A binder at this site faced two kinds of chemistry. Along the target's strands, greasy side chains lay among acidic ones, while a neighbouring stretch of helix and loop was rich in asparagines. Covering such a surface means burying hydrocarbon without leaving polar groups stranded, cut off from water and lacking a partner.

The target was the UPF0738 protein BpOF4_01860, or possibly one domain of it: MKKLNVLEITKNSEGYAAACEHTFTQDEIKGIKAGERMLVDSDGLALIYIIEDDEQFYYVSFGQNTWPMLDEAYKTETPLILEFDSNHTLELVQLHAELDFLLENIEGNSNYGEELETAVCEVFKKTV

The starting binder was a nanobody of 125 residues: QVQLVETGGGLVQAGGSLRLSCAASGRTFPLYNIAWFRQAPGTEREFVALIGPFGNTNYADSVKGRFVISRDNDKNMAYLQMNSLKSEDTAIYYCGALRSFPVKGGVPVSQVDYWGQGTQVTVSS

Predicted starting complex, target first:
Amino acid sequence: MKKLNVLEITKNSEGYAAACEHTFTQDEIKGIKAGERMLVDSDGLALIYIIEDDEQFYYVSFGQNTWPMLDEAYKTETPLILEFDSNHTLELVQLHAELDFLLENIEGNSNYGEELETAVCEVFKKTV
Amino acid sequence: QVQLVETGGGLVQAGGSLRLSCAASGRTFPLYNIAWFRQAPGTEREFVALIGPFGNTNYADSVKGRFVISRDNDKNMAYLQMNSLKSEDTAIYYCGALRSFPVKGGVPVSQVDYWGQGTQVTVSS
């Protein structure tokens, strides 16, 4: 499985936690590391965080329903933690810097598509 | 971290076709946008085509409908299929890897993180 959909982001006393769908075994989770890189999925209207093991990359997909909480974590510079289950988590390091780069690149850039640009601006940046 | 090598250039008659390949080294190739640029003698390097990690594409107006960009992330390859070639397509063609899409209507070469060495395409009448 290459894509992990984030179901929701919740705020708790330790920061923000992202719950995701996955089919990893416990041994596979041990080998997963934060990739420190974000991408845009224009057609899927999603922001992607890369995680990896020694063999491949996996795509953690932040769909539009997760963007309000993602923006809150971004603007407060609070860590976002990917939760595989109650005992296995991964901090998404460099998320704030990578998201900042994406948001700057999307602004005014119709090559991402008008639908994505508009949706991003409505949540992450105020429309004047 | 990414090294790029273009192949498939050569001499071709106007109206003909040619397929360029861009072979990449480095495990991060699937994470990059891949673009083809070209440069004719005495001109600036100009944008030709772009493909994202998820397969979305953009083309310069001068090549729309004639050129097709594609990629194979499993093989670390990108391709440019060039059809209905014209003499004005004569140039050195470069593949590049970049984190962001070029701005529509402009092709800032400064956004490319890694360049290949280029391959010559010559279209004769």

Residues are numbered sequentially along each chain, not by an antibody scheme. All structures and shifts in binding described here came from computation rather than experiment. A script chose the changes, making each mutant from the baseline, the best design up to that point.

## Mutant 1: positions 100 and 101

Changing serine 100 to leucine and phenylalanine 101 to threonine, both in the binder's CDR3 loop, was predicted to be harmless but no real help. Leucine rested against the target's Phe101 and Asn105, which serine had only grazed. Threonine kept the old contacts with target Asn109 and Asn111, adding Tyr112 and a backbone hydrogen bond to Asn105. The extra contacts did not translate into a gain, and the starting design remained the baseline.

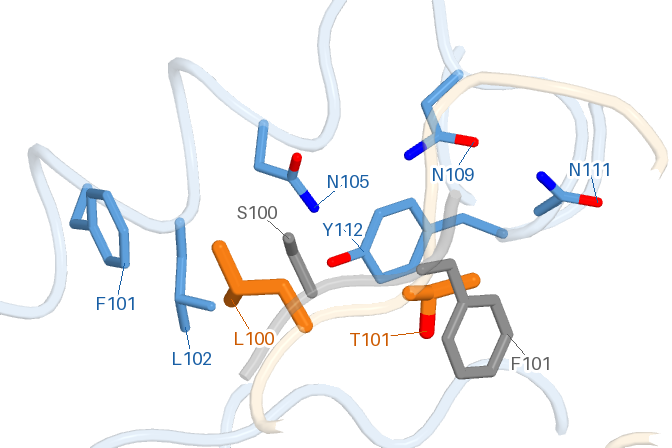
Serine 100 to leucine and phenylalanine 101 to threonine, with old side chains gray, new ones orange, and target residues including Phe101, Asn105 and Tyr112 blue. Dashes in these pictures mark polar contacts in a single prediction; the text counts only contacts that most of the models share.

## Mutant 2: positions 101 and 103

With phenylalanine 101 to tyrosine and valine 103 to proline, both in CDR3, the modelled interface improved. Tyrosine added a backbone hydrogen bond to target Asn105 and contact with Tyr112, while proline, like valine, only brushed the target. Threonine had made the same additions without benefit, so they were probably not the whole explanation. Proline may have stiffened the loop, but neither change could be credited alone. Both entered the baseline.

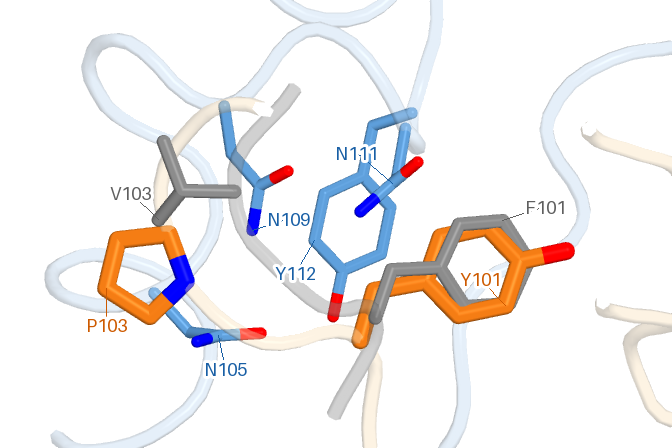
Phenylalanine 101 to tyrosine and valine 103 to proline, beside target Asn105, Asn109, Asn111 and Tyr112.

## Mutant 3: position 52

Glycine 52 to leucine, in CDR2, was predicted to be helpful. Glycine, with no side chain, had made no lasting contact, whereas leucine reached the target's Asn111 and Tyr112. It probably filled an empty space, laying hydrocarbon against the tyrosine ring. The change was carried forward.

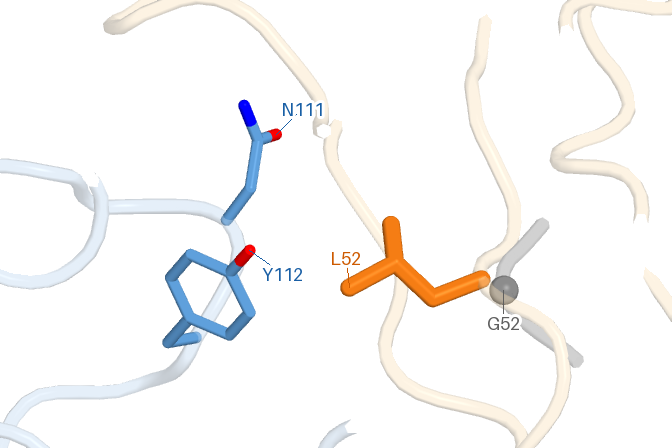
Glycine 52 to leucine, with target Asn111 and Tyr112.

## Mutant 4: positions 50 and 53

After leucine 50 to tyrosine and proline 53 to glycine, both in CDR2, the modelled interface deteriorated sharply. Tyrosine still met target Asn111, but glycine gave up proline's contact with Leu39. The binder's Leu52 also left Asn111, and its Tyr101 lost a hydrogen bond to the backbone of target Met38. Extra bulk, a looser loop or both may have been responsible, and neither change was kept.

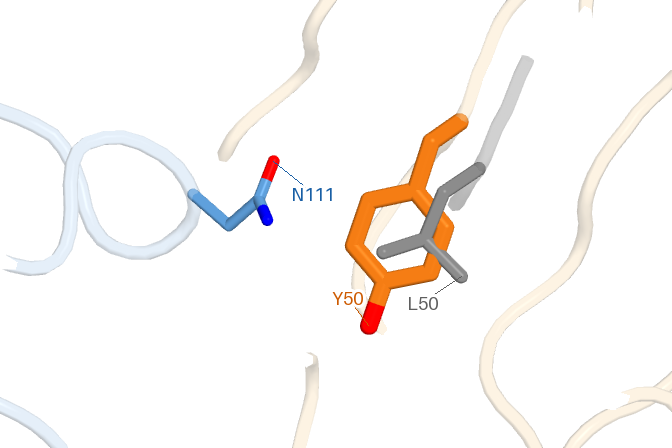
Leucine 50 to tyrosine, next to target Asn111.

## Mutant 5: positions 54 and 101

Phenylalanine 54 to arginine in CDR2, paired with tyrosine 101 to phenylalanine in CDR3, was predicted to be harmful. Arginine formed a salt bridge with target Asp41 but abandoned Leu39 and Ile48. At 101, removing the hydroxyl cost hydrogen bonds to target Glu98 and the Met38 backbone. Other contacts came and went. The salt bridge apparently could not offset the combined losses, and the baseline stood.

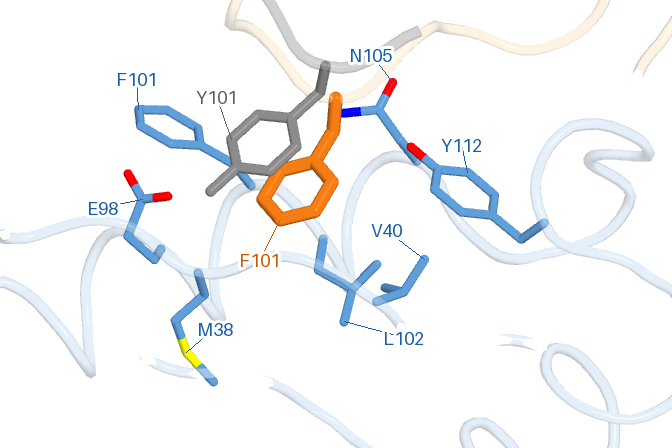
Tyrosine 101 to phenylalanine, among target Met38, Glu98, Phe101 and Leu102.

## Mutant 6: position 99

Arginine 99 to proline, in CDR3, left the modelled interface about level. Arginine had made a backbone hydrogen bond to target Arg37 while holding a like charge close to it. Proline had no persistent target contact, so the lost bond and the relieved repulsion may have cancelled. Arginine stayed.

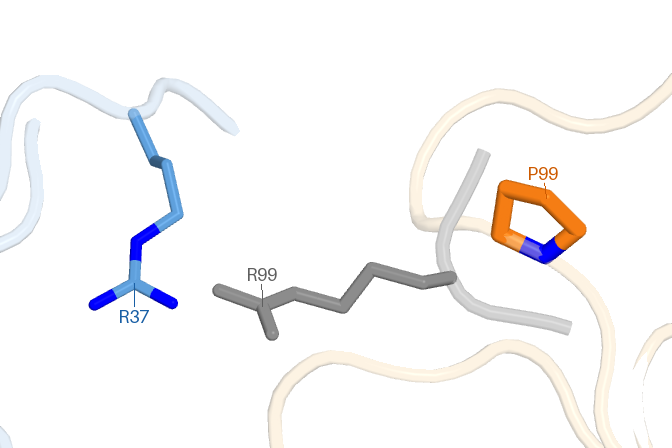
Arginine 99 to proline, near target Arg37.

## Mutant 7: positions 52 and 58

The CDR2 pair of leucine 52 to threonine and asparagine 58 to serine made the modelled interface deteriorate. Serine preserved the hydrogen bond to target Asn111, but threonine lost Tyr112 and hardly reached Asn111. The binder's Gly105 also lost its backbone bond to Asn111. Shortening residue 52 plausibly reopened the space leucine had filled, though serine could have contributed. The pair was dropped.

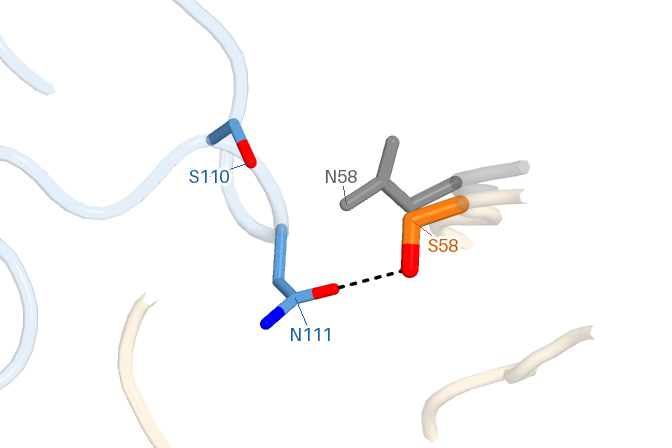
Asparagine 58 to serine, with target Ser110 and Asn111.

## Mutant 8: position 58

On its own, asparagine 58 to arginine was predicted to be neutral. The longer CDR2 side chain kept the hydrogen bond to target Asn111 and added one to Ser110, while the binder's Leu52 slipped off Asn111. The position seemed able to accommodate polar groups of quite different lengths. Asparagine was retained.

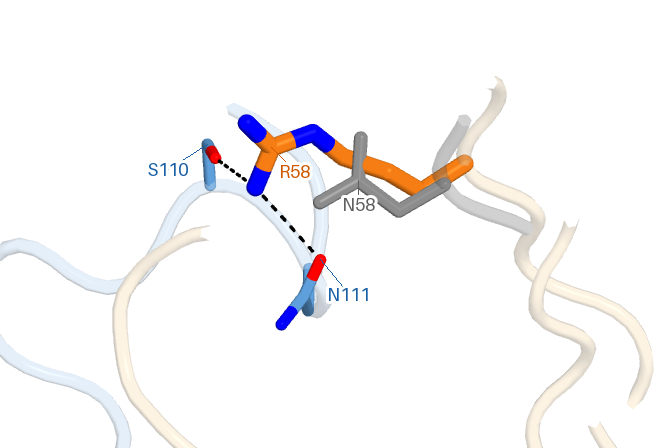
Asparagine 58 to arginine, alongside target Ser110 and Asn111.

## Mutant 9: position 31

In CDR1, leucine 31 to isoleucine made little difference to the modelled interface. Both isomers lay against the target's Ile50 and Phe57, although the binder's Leu50 lost touch with Asn111 in the mutant. This greasy patch appeared indifferent to where the side chain branched, and the baseline was unchanged.

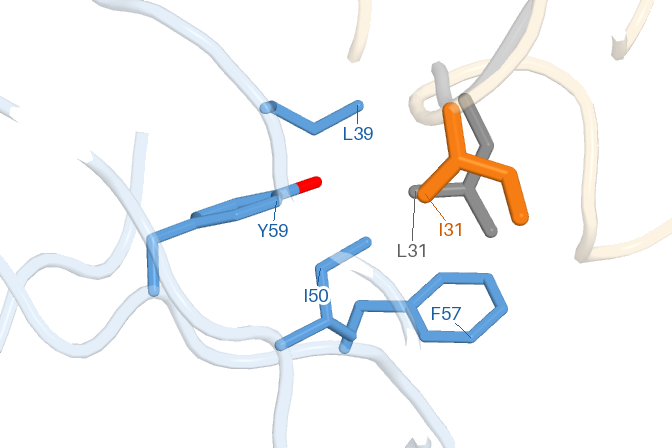
Leucine 31 to isoleucine, with target Leu39, Ile50, Phe57 and Tyr59.

## Mutant 10: positions 54 and 103

Combining phenylalanine 54 to leucine in CDR2 with proline 103 to valine in CDR3 was predicted to be harmful. Leucine held on to target Asp41, Ile48 and Tyr59 but missed Leu39. Valine kept the backbone bond to Asn111, yet the binder's neighbouring Pro102 came away from Tyr112, and its Leu52 from Asn111. A smaller hydrophobe and a more flexible loop were both possible causes. Neither change advanced.

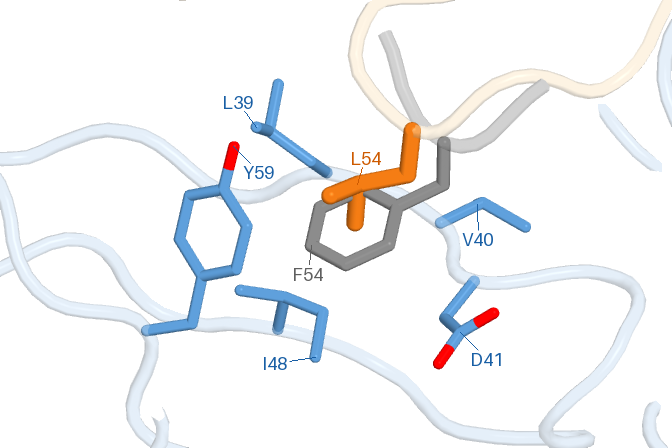
Phenylalanine 54 to leucine, among target Leu39, Asp41, Ile48 and Tyr59.

## Mutant 11: positions 53 and 54

Proline 53 to leucine together with phenylalanine 54 to lysine, in CDR2, was predicted to be very harmful. Leucine maintained the contact with target Leu39. Lysine, however, left the patch that the ring had covered and merely skimmed Ser42 and Asp43. As with arginine, charge seemed a poor substitute for hydrophobic coverage, although losing proline may also have mattered. The mutant was discarded.

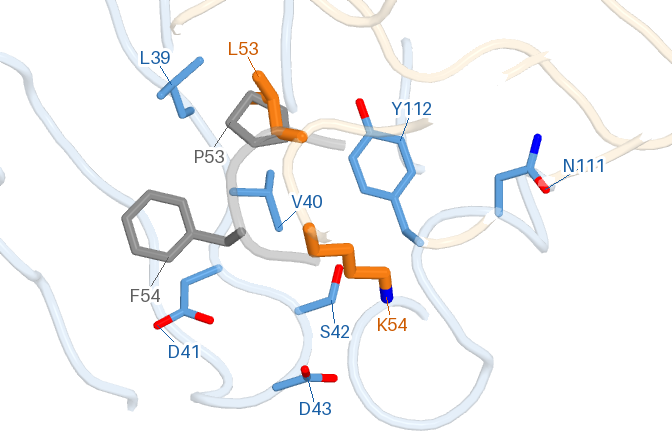
Proline 53 to leucine and phenylalanine 54 to lysine, near target Leu39, Asp41, Ser42 and Asp43.

## Mutant 12: positions 101 and 112

The modelled interface held steady with tyrosine 101 to phenylalanine and valine 112 to isoleucine, both in CDR3. The ring still lay against target Phe101, Leu102 and Asn105, without the bonds to Met38 and Glu98. Neither residue at binder position 112 engaged the target consistently. The hydroxyl therefore looked dispensable, pointing to arginine as the likelier problem in mutant 5. The baseline stayed put.

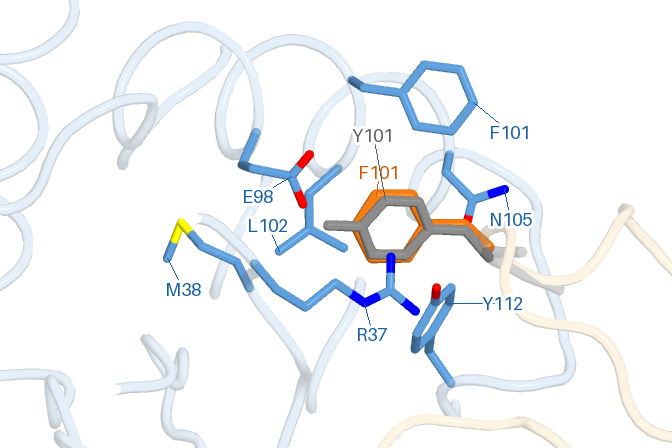
Tyrosine 101 to phenylalanine, with target Met38, Glu98, Phe101, Leu102 and Asn105.

## Mutant 13: position 54

Made alone, phenylalanine 54 to leucine was predicted to be harmless, though no improvement. This time the CDR2 leucine touched target Leu39, Asp41 and Tyr59 but not Ile48. A nonaromatic hydrophobe apparently sufficed, suggesting that mutant 10 had suffered from valine at 103 or from the combination. Phenylalanine remained.

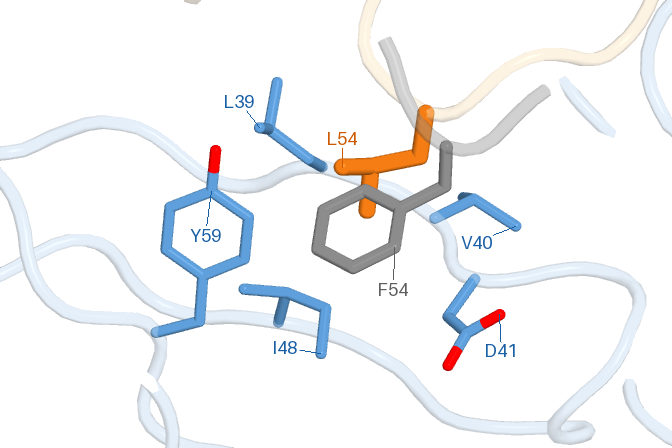
Phenylalanine 54 to leucine, beside target Leu39, Asp41, Ile48 and Tyr59.

## Mutant 14: positions 50 and 101

Leucine 50 to lysine in CDR2 and tyrosine 101 to leucine in CDR3 caused the modelled interface to deteriorate badly. Lysine hydrogen-bonded to target Asn111, but the binder's Asn58 and Gly105 both lost their bonds to that residue. Leucine at 101 retained the same neighbours as the tolerated phenylalanine in mutant 12. This hinted that lysine had disrupted the network around Asn111, although losing the ring could also have counted. Both changes were set aside.

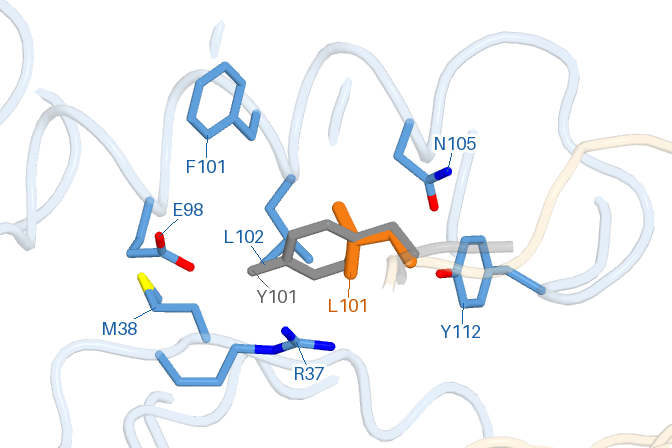
Tyrosine 101 to leucine, among target Met38, Glu98, Phe101, Leu102 and Asn105.

## Mutant 15: positions 102 and 105

Within CDR3, proline 102 to lysine plus glycine 105 to serine was predicted to be harmful. Proline had nestled against target Asn111 and Tyr112, with backbone bonds to Asn105 and Asn109, while glycine had bonded to Asn111. Their replacements made only glancing contacts, and new CDR1 contacts did not compensate. Proline and glycine have unusual backbone preferences, so the loop's fit may have depended on either. The baseline kept both.

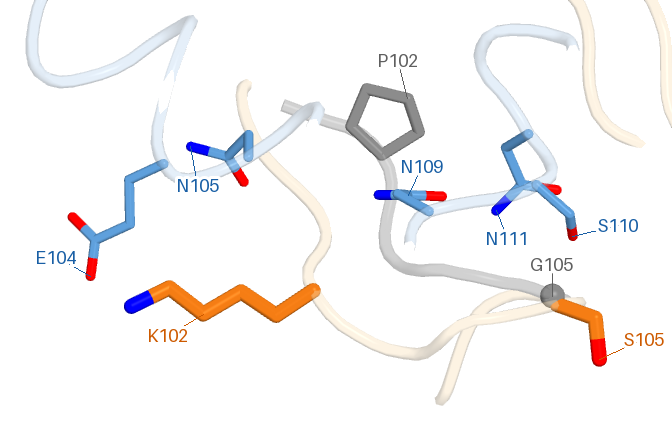
Proline 102 to lysine and glycine 105 to serine, with the old binder laid onto the new pose near target Asn105, Asn109 and Asn111.

## Mutant 16: position 56

Asparagine 56 to histidine, in CDR2, improved the modelled interface. Asparagine had hydrogen-bonded to target Ser42 and the backbone of Tyr112. Histidine instead settled against Ser42, Tyr112 and Gly113. Its flat ring probably offered more than the exposed hydrogen bonds had, since water competes well for those. Histidine joined the baseline.

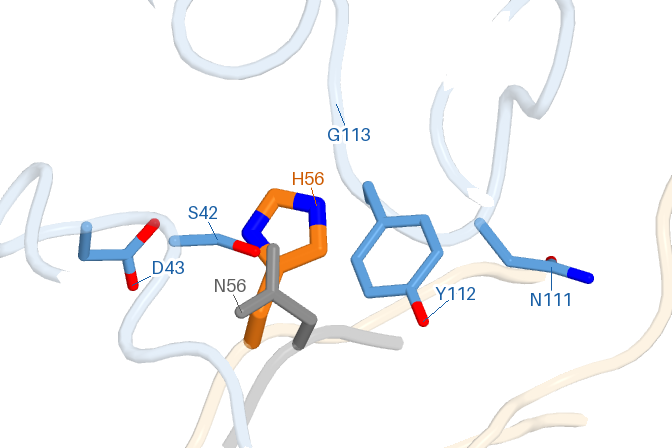
Asparagine 56 to histidine, with target Ser42, Tyr112 and Gly113.

## Mutant 17: positions 52 and 102

A large deterioration in the modelled interface followed leucine 52 to asparagine in CDR2 and proline 102 to glutamine in CDR3. Glutamine preserved proline's contacts and added a backbone bond to target Tyr112. Asparagine lost Tyr112, and the binder's Leu50 and Asn58 both parted from Asn111. This fitted a preference for a hydrophobe at 52, though the proline's share could not be separated. Neither change was adopted.

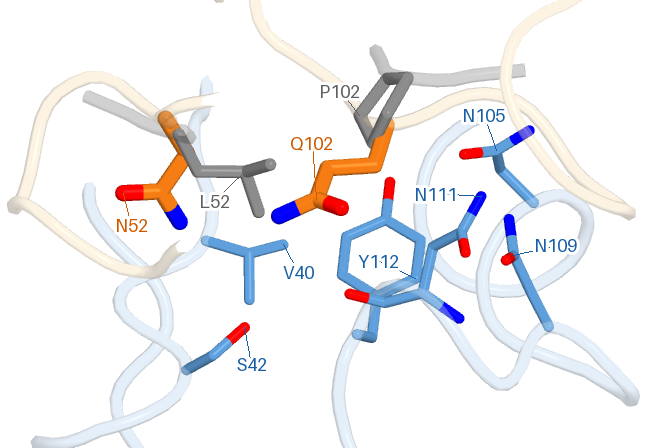
Leucine 52 to asparagine and proline 102 to glutamine, near target Ser42, Asn105, Asn111 and Tyr112.

## Mutant 18: position 103

Proline 103 to alanine, in CDR3, was predicted to have little effect. Alanine kept the backbone bond to target Asn111 but not to Asn109, and the binder's Lys104 and Gly105 shed some contacts. Those losses did not show in the outcome, so proline's rigidity seemed inessential. The baseline did not move.

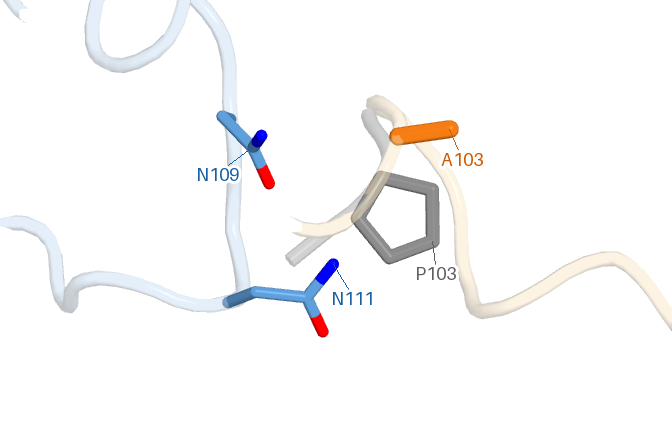
Proline 103 to alanine, beside target Asn109 and Asn111.

## What the predictions favored

The best design was mutant 16, carrying glycine 52 to leucine, asparagine 56 to histidine, phenylalanine 101 to tyrosine and valine 103 to proline. Its modelled interface was far better than the starting one and was predicted with confidence.

Its sequence was: QVQLVETGGGLVQAGGSLRLSCAASGRTFPLYNIAWFRQAPGTEREFVALILPFGHTNYADSVKGRFVISRDNDKNMAYLQMNSLKSEDTAIYYCGALRSYPPKGGVPVSQVDYWGQGTQVTVSS

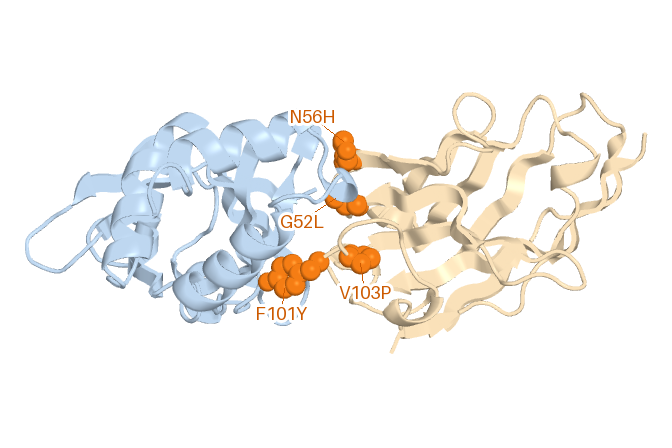
The final complex, with the target pale blue, the binder pale orange, and side chains that differ from the start as orange spheres.

On the target's strands, the predictions favored hydrophobic cover: leucine or isoleucine at binder position 31 against Ile50 and Phe57, proline at 53 against Leu39, and phenylalanine or leucine at 54 over Leu39 and Tyr59. At the edge, the binder's Arg27, never varied, formed a salt bridge with target Glu52.

Around the target's Asn111 and Tyr112, they favored leucine at binder positions 50 and 52, histidine at 56 and a hydrogen-bonding side chain at 58. CDR3 did best with an aromatic ring at 101 and with Pro102 through Gly105 presenting their backbone to target Asn105, Asn109 and Asn111. Proline or alanine served at 103.

The changes to avoid, all judged from paired mutants, were positive charge at 54, tyrosine or lysine at 50, small polar residues at 52, and replacement of Pro53, Pro102 or Gly105. Extra hydrogen bonds or a salt bridge did not reliably help. The clearest single gains in predicted binding came from fitting more side-chain surface against the target's Tyr112 and its neighbours.